User: The most distinctive residue at this site is a tryptophan on a loop of the target, a LysR substrate-binding domain-containing protein from Rhodobacterales. I have changes to ask about in a 70-residue minibinder.

Target: MGDDRGREPVPLVADGRCLHPCDLRFDQRAGNRRPLNVTTPHIVLYEGWTDELEKWLIEGAVDVVIAYDLGFDQAEDVLPICRLPPHAVIGNDNPLAEQAYVTLEELSEQPYILLEPQRVANFHMAMFDIFAKRPRIVLRSRSSETVRSAVASGLGCSILHMKPFGDRKTDRHPFKRIPIIDDLPFATVVIADMYGADKPKYLFSLINTVRQIFLDAGPAEFSVTVPERMGEVLNVAPR

Starting binder: MSFDEAFVGLDLAGILDENDPEDVEEFLDILAKIILAVFFGAEDLVTEEELEEIERIYRRLLRNYRRARR

The two are predicted to dock like this:
């Protein structure tokens, strides 16, 4: 059981009561980023893993899901937003951090920190099975922040997909994000719903707005890959 | 990575269907920015003014929804 899996009790939104307003701004006083919360009578952001999200979508508990396409087999519509390359996260003191790119073989020889929601773990380990060998797993965590902290501490390396938009050049980073040069599969970020062709206009608008935000930012702002694959990041289904 | 902490869905359909499309578009634009800021670390996408504005817009959307359901 992971505390960061969104194990909130039955949502009180179902009875129409607003829970609590939350701070909608990022706050740097704690030295870490904090998630924004939006609490209104009829707007609830639930956080979960793909299995939970698919279940909630099918049961009608939520209108729409934004997630990786790691097995949304039962959704009526699964619309791509972007394709995110895998990249290495490597501690600053690791010699691989000095390289412009790394291979999966090089990563397979490092202690490895496994991000563990099962579908994500399977996706990453399948890459090693095909292109190299499975690394020695030294830590398993459902928390990407724990994975990043462990990398920063020098415990091992890992693979992630999205670079945060606010990852500023002026701040010292506790680890490096290095392109993986192997021809690896990208993970697709999707919006999924149970409406299919009958989706409401607002959902089309939301999908278009999300896509436009990624288009306006450009792929280098949120992804880490070699130049020759950067064009694949936003090459999803046309509008 | 925010990627692995993927988004939880929205429960909005009834409210938004009862409102002016322009208000709905502005609401959804700000909401999308908030979602991306929260789950993908994109804090520069949303301003403090937009955070205040989405609350005002939402109150208007909700008021119109309640009137429609009388």

Advisor: The structures, and every verdict on whether binding rises, falls or holds, come from computation rather than measurement.

User: In the first trial, would changing the binder's phenylalanine 7 to alanine be expected to hurt how it sticks?

Advisor: No, it is predicted to help greatly. The starting design has no reliable placement on the target. Ala7, in the binder's strand, makes a backbone hydrogen bond with target Tyr46 and rests against Val62. The bulky ring may keep the strands from pairing. This becomes the running best.

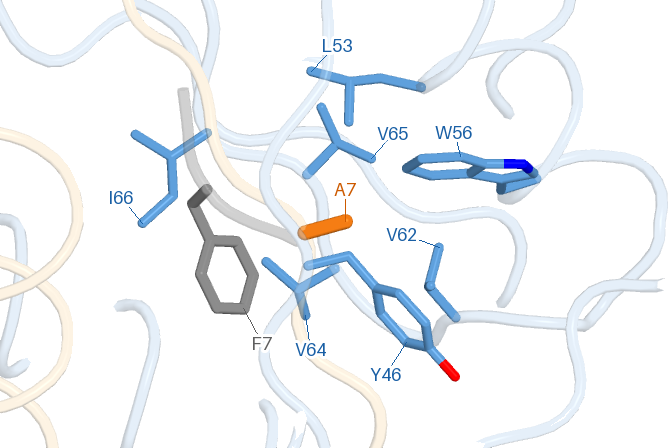
Phenylalanine 7 to alanine near target Tyr46 and Val62, with the old side chain gray, the new one orange and target residues blue. Here and below, any dashes link polar atoms that lie close in one sampled model; the text follows the consensus of the predictions, so the two can differ.

User: Is a variant with alanine 6 to valine, leucine 45 to tryptophan and glutamate 55 to arginine an improvement on the running best?

Advisor: Yes, a predicted improvement, and all three carry forward. Val6 keeps the backbone bond to target Ile66, Trp45 covers target Phe165 and Ile213 as leucine does, and Arg55 only grazes the target. The binder shifts, moving its Phe39 onto target Ile66, Met162 and Val189. Valine suits strands and tryptophan offers more nonpolar surface, but neither can be credited alone.

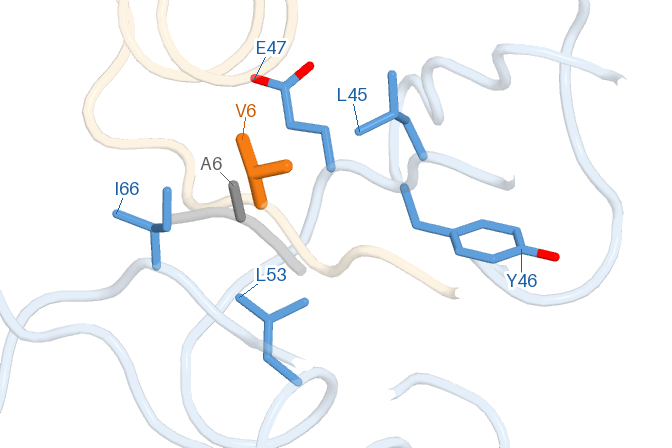
Alanine 6 to valine beside target Tyr46 and Ile66.

User: Predict which way affinity moves with phenylalanine 3 to leucine, valine 6 to lysine, leucine 31 to serine and isoleucine 34 to valine.

Advisor: Sharply downward, as modelled, with no dependable pose left. In the running best, Phe3 lies against target Trp49 and Tyr68, Val6 pairs with Ile66, Leu31 meets Leu206, and Ile34 makes only faint contact. Stripping several nonpolar side chains may undermine the interface or the fold, but the culprit is unclear.

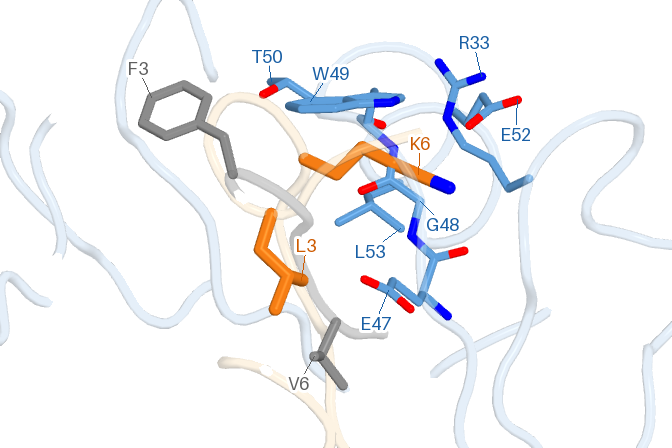
Valine 6 to lysine and phenylalanine 3 to leucine, laid onto the earlier pose near target Gly48 and Trp49.

User: Tell me if glutamate 5 to aspartate compromises predicted binding.

Advisor: No, predicted binding is intact. Both residues hydrogen-bond with target Gly48, Thr50 and Tyr68, although the shorter aspartate stops packing against Leu53 and Tyr68. The retained bonds seem to matter more than reach. With no gain, Glu5 stays.

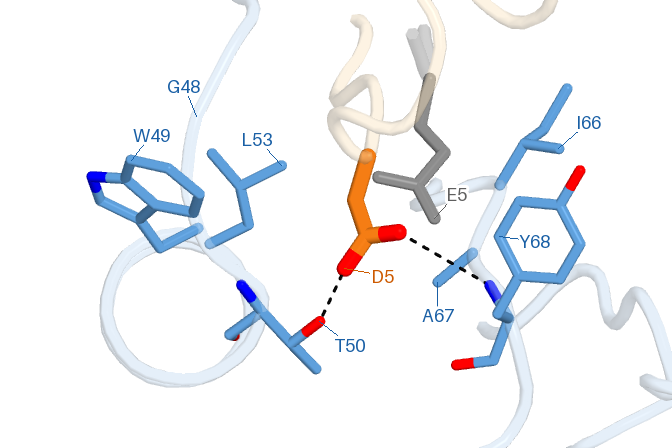
Glutamate 5 to aspartate beside target Gly48, Thr50 and Tyr68.

User: How does modelled binding shift, if at all, with phenylalanine 40 to serine?

Advisor: It shifts upward in the prediction. Phe40, on the binder's second helix, touches target Met162, Phe165 and Phe214. Serine gives up Phe214 but adds Pro164 and a hydrogen bond to the Phe165 backbone. Binder Leu36 and Ala42 also settle onto Phe165, suggesting that a small polar residue lets this target loop fit more snugly. Ser40 joins the running best.

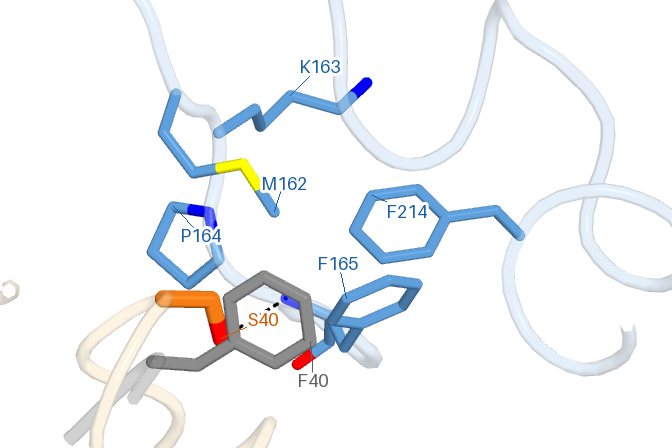
Phenylalanine 40 to serine beside target Met162, Pro164 and Phe165.

User: With Ser40 in place, is the target predicted to be bound less tightly after glutamate 5 to aspartate?

Advisor: No, about equally tightly, by the prediction. The hydrogen bonds to target Gly48, Thr50 and Tyr68 again survive. Binder Asp4 loses its bond to target Ser144 at no evident cost. Glu5 remains.

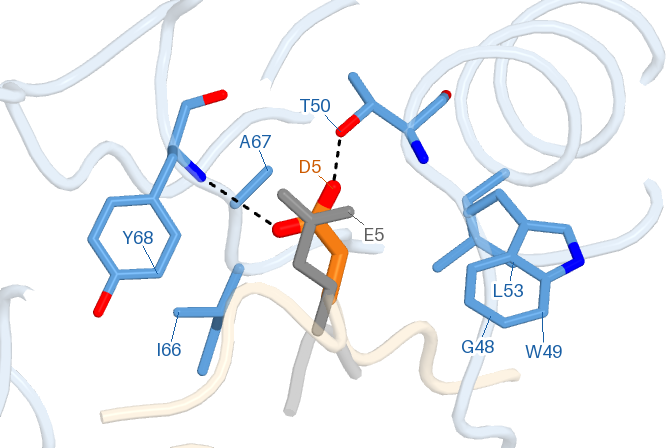
Glutamate 5 to aspartate among target Thr50, Ala67 and Tyr68.

User: Would glycine 9 to leucine hurt the binder's computed hold?

Advisor: Yes, it's predicted to hurt. Gly9 pairs its backbone with target Val44. Leucine loses that bond and merely brushes Val44 and nearby residues, while binder Leu31 leaves target Leu206. There is probably too little room for a large side chain where the strands meet, so glycine stays.

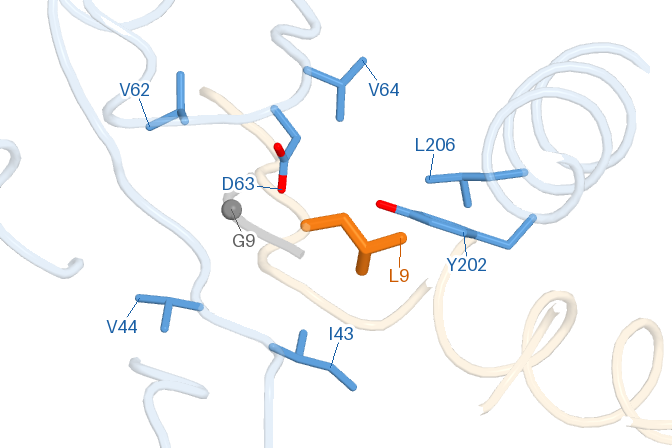
Glycine 9 to leucine near target Ile43, Val44 and Asp63.

User: Does glycine 14 to glutamate improve on the running best?

Advisor: No, the two are predicted to be roughly equal. Neither residue at this spot in the binder's first helix has lasting contact with the target, so the new charge apparently finds no partner. It is not kept.

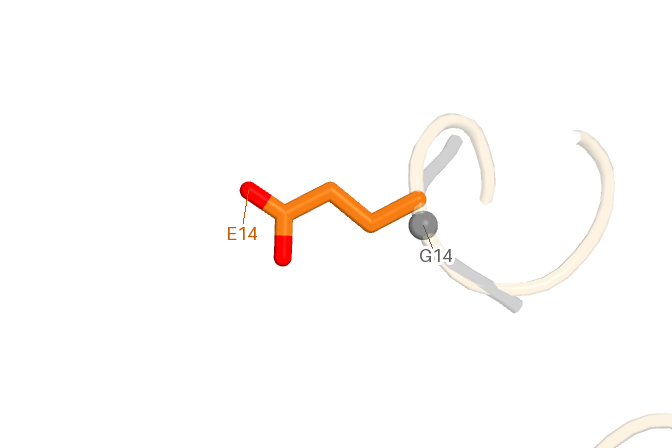
Glycine 14 to glutamate, with no target residue close enough to draw.

User: Which way does tryptophan 45 to glutamate move predicted affinity?

Advisor: Downward; affinity is expected to drop. Trp45, in a binder loop, covers target Phe165, Gly166 and Ile213. Glutamate goes instead to Arg168, Lys169 and Thr170, and binder Ser40 loses its hold on Pro164 and Phe165. Leucine and tryptophan both occupy the nonpolar patch, which a charged group probably suits poorly. Trp45 stays.

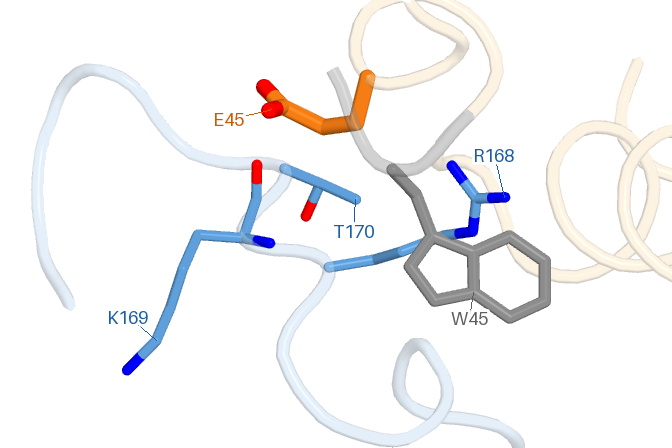
Tryptophan 45 to glutamate near target Arg168, Lys169 and Thr170, with the old binder laid onto the new pose.

User: Tell me if phenylalanine 3 to glycine, glutamate 5 to aspartate and arginine 69 to asparagine together are expected to compromise binding.

Advisor: No, modelled binding holds level. Phe3 only skims target Trp49 in the running best, and glycine skims Ser144 and Arg148 instead. Asp5 preserves the hydrogen bonds, and position 69 stays clear of the target. The ring at position 3 looks dispensable here, though new backbone bonds from binder Ser2 may compensate. None carries forward.

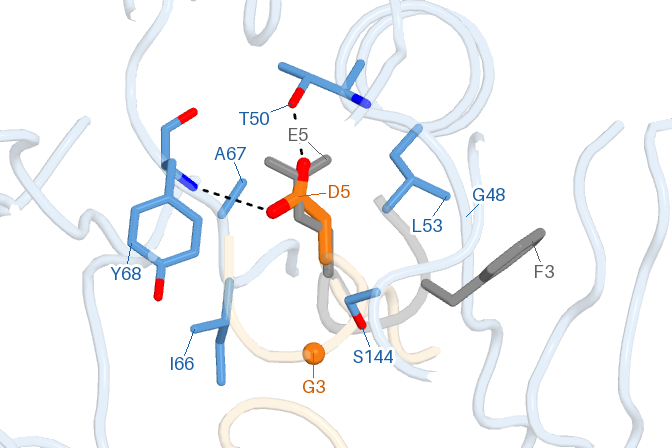
Glutamate 5 to aspartate and phenylalanine 3 to glycine near target Thr50, Tyr68 and Ser144.

User: Does computed binding shift with valine 38 to arginine?

Advisor: It isn't predicted to shift. Val38, on the second helix, leans on target Glu47, and arginine adds a salt bridge to it. The cost of shedding water may cancel that attraction, and binder Glu5 also loses its bond to target Tyr68. Val38 is retained.

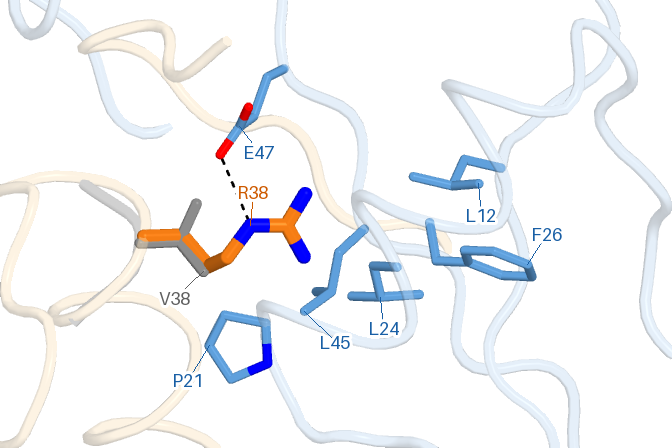
Valine 38 to arginine near target Leu45 and Glu47.

User: Is the target expected to be held less tightly after arginine 55 to tyrosine?

Advisor: No, the predicted hold is about the same. Neither side chain keeps steady contact from this position in the third helix, which probably explains the indifference. Arg55 remains.

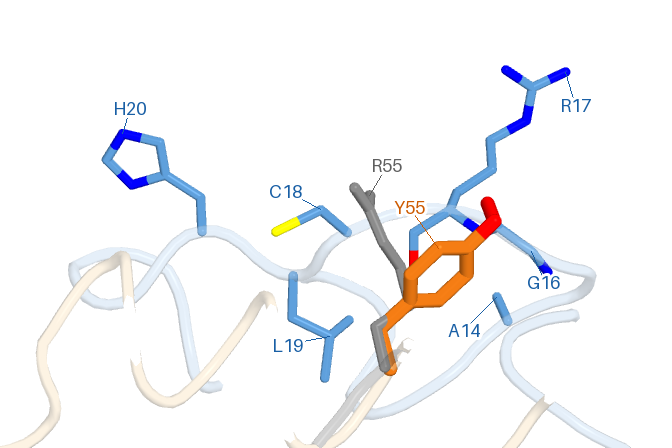
Arginine 55 to tyrosine near target Arg17 and Leu19.

User: Would phenylalanine 3 to glutamine, phenylalanine 39 to aspartate, leucine 51 to methionine and leucine 62 to isoleucine hurt?

Advisor: Yes, badly, according to the prediction, which can no longer place the binder reliably. Phe3, Leu51 and Leu62 have little or no target contact, whereas Phe39 nestles among target Ile66, Tyr68, Met162 and Val189. A charge in that nonpolar pocket is the likeliest cause, though it is not tried alone. All four are dropped.

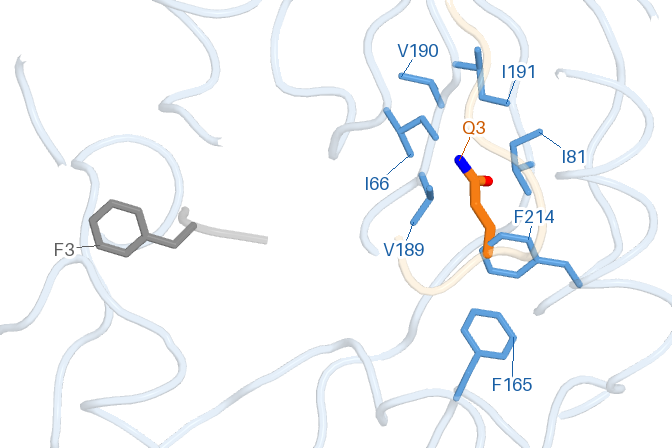
Phenylalanine 3 to glutamine, laid onto the earlier pose, with target Ile66, Phe165 and Val189 drawn.

User: Is glutamate 43 to tyrosine an improvement on the running best?

Advisor: No, it is computed to be roughly equal. Glu43, in a binder loop, has no stable partner, while tyrosine reaches target Phe26 and Pro35. Binder Ser40 and Trp45 lose some packing, which may offset the gain. Glu43 stays.

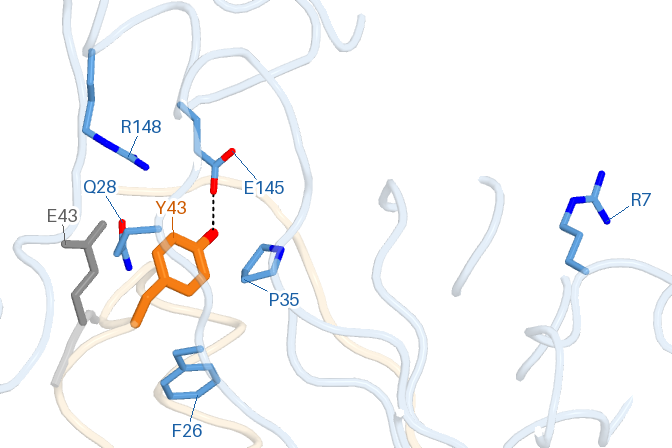
Glutamate 43 to tyrosine near target Phe26 and Pro35.

User: Predict the direction for glutamate 43 to leucine.

Advisor: Downward; affinity is predicted to drop steeply. Like glutamate, leucine makes no lasting target contact, so local contacts don't explain it. The binder shifts, and its Glu5 loses the backbone bond to target Gly48. Since tyrosine is tolerated, losing the charge cannot be the whole reason. The change is discarded.

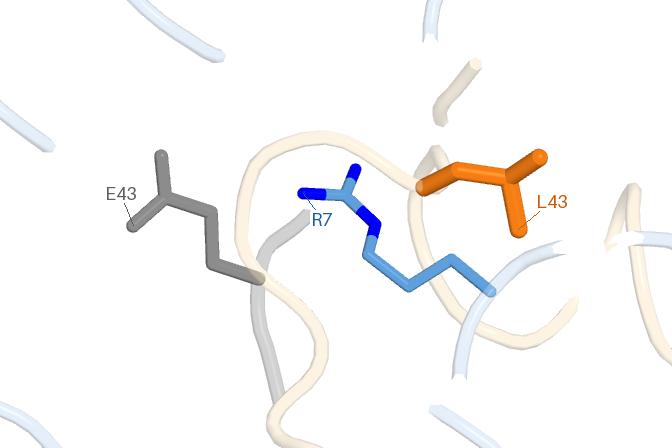
Glutamate 43 to leucine near target Arg7, with the old binder laid onto the new pose.

User: Tell me if serine 40 to phenylalanine, leucine 51 to arginine, arginine 55 to glutamate and tyrosine 58 to phenylalanine compromise modelled binding.

Advisor: Yes, predicted binding is compromised. Phe40 regains target Phe214 but forfeits the hydrogen bond to Phe165, from which binder Leu36 and Ala42 withdraw. Arg51 reaches target Ala14 and Leu19, Glu55 stays unengaged, and position 58 moves from Leu19 to Leu24 and Pro41. This fits the earlier preference for Ser40, though the other changes may contribute. None is kept.

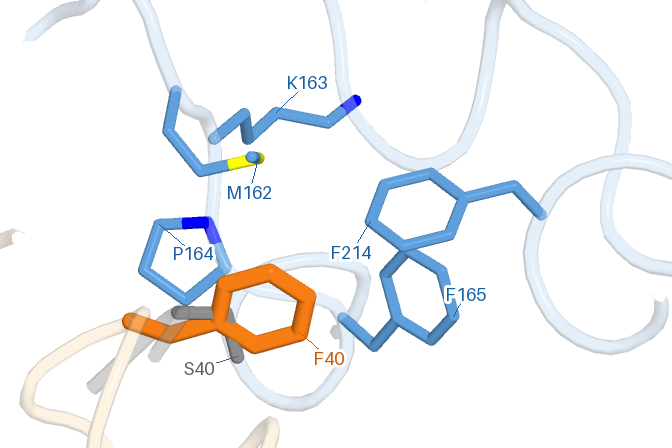
Serine 40 to phenylalanine beside target Met162, Phe165 and Phe214.

User: How is binding expected to respond to aspartate 29 to glutamate?

Advisor: It holds steady in the prediction. Asp29 grazes target Thr209 and Ile213, and the longer glutamate rests against Thr209. This apparently peripheral contact adds little, so Asp29 remains.

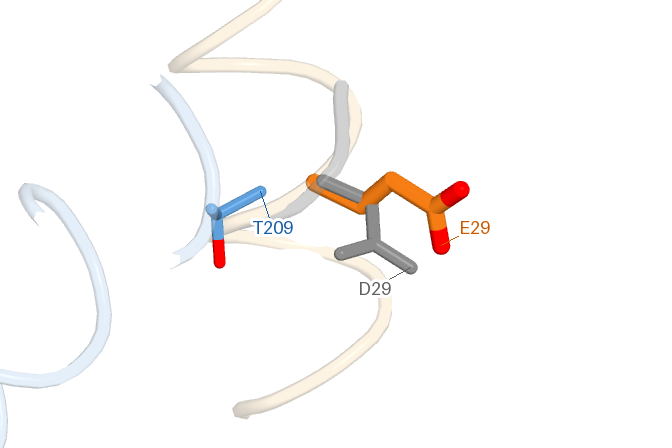
Aspartate 29 to glutamate beside target Thr209.

User: Is the target predicted to be bound less tightly after alanine 13 to valine, isoleucine 15 to phenylalanine, isoleucine 54 to alanine and tyrosine 58 to phenylalanine?

Advisor: No, more tightly, by the prediction, and all four are kept. Val13 maintains contact with target Tyr202, and position 54 stays off the interface. Phe15 moves from target His42 to Pro41, and Phe58 from Leu19 to Pro41 and Ile43. Binder Leu12 relocates to target Val38 and Thr39. A nonpolar cluster around Pro41 may explain the gain, but no change is isolated, and Phe58 also appears in a variant that fares worse.

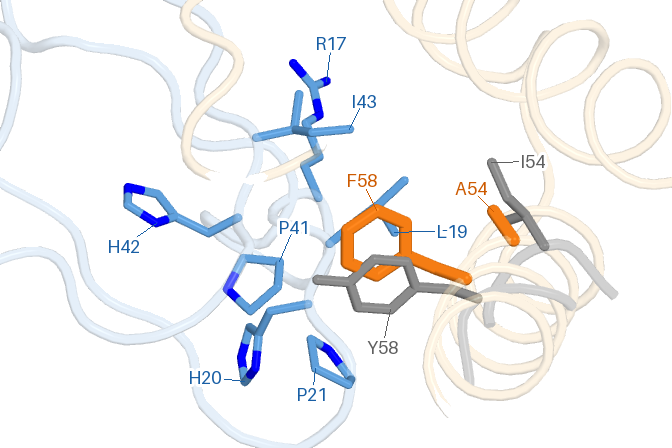
Tyrosine 58 to phenylalanine and isoleucine 54 to alanine near target Leu19, Pro41 and Ile43.

User: Which design is best overall, and what does this target want?

Advisor: That last variant is best, with a confidently modelled interface and far better predicted binding than the start: MSFDEVAVGLDLVGFLDENDPEDVEEFLDILAKIILAVFSGAEDWVTEEELEEARRIFRRLLRNYRRARR

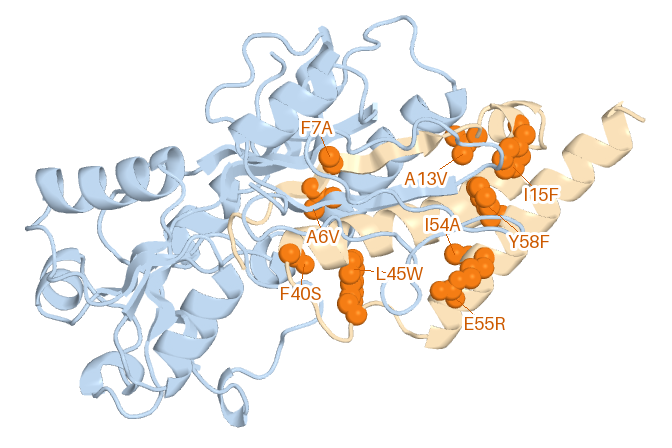
The final complex, with the target pale blue, the binder pale orange and side chains that differ from the start as orange spheres.

The predictions favor a binder strand, positions 5 to 11, that pairs with two target strands, one running from His42 to Gly48 and the other from Asp63 to Ile66. It does best with small residues at 7 and 9, and takes either glutamate or aspartate at 5.

The second helix supplies nonpolar packing, with binder Leu28, Leu31, Ile35 and Leu36 along the target's stretch from Tyr202 to Phe214, and Phe39 in the pocket by Ile66 and Met162. Around target Phe165, the predictions favor a small hydrogen-bonding serine at binder position 40 and a large nonpolar residue at 45. Phenylalanines at 15 and 58 fit by target Pro41, though their separate contributions are unknown.

The modelled outcomes argue against bulk at 7, 9 or 40, leucine at 43, and negative charge at 45 and probably 39. The single changes tried at 14, 29, 38 and 55 offer no predicted gain.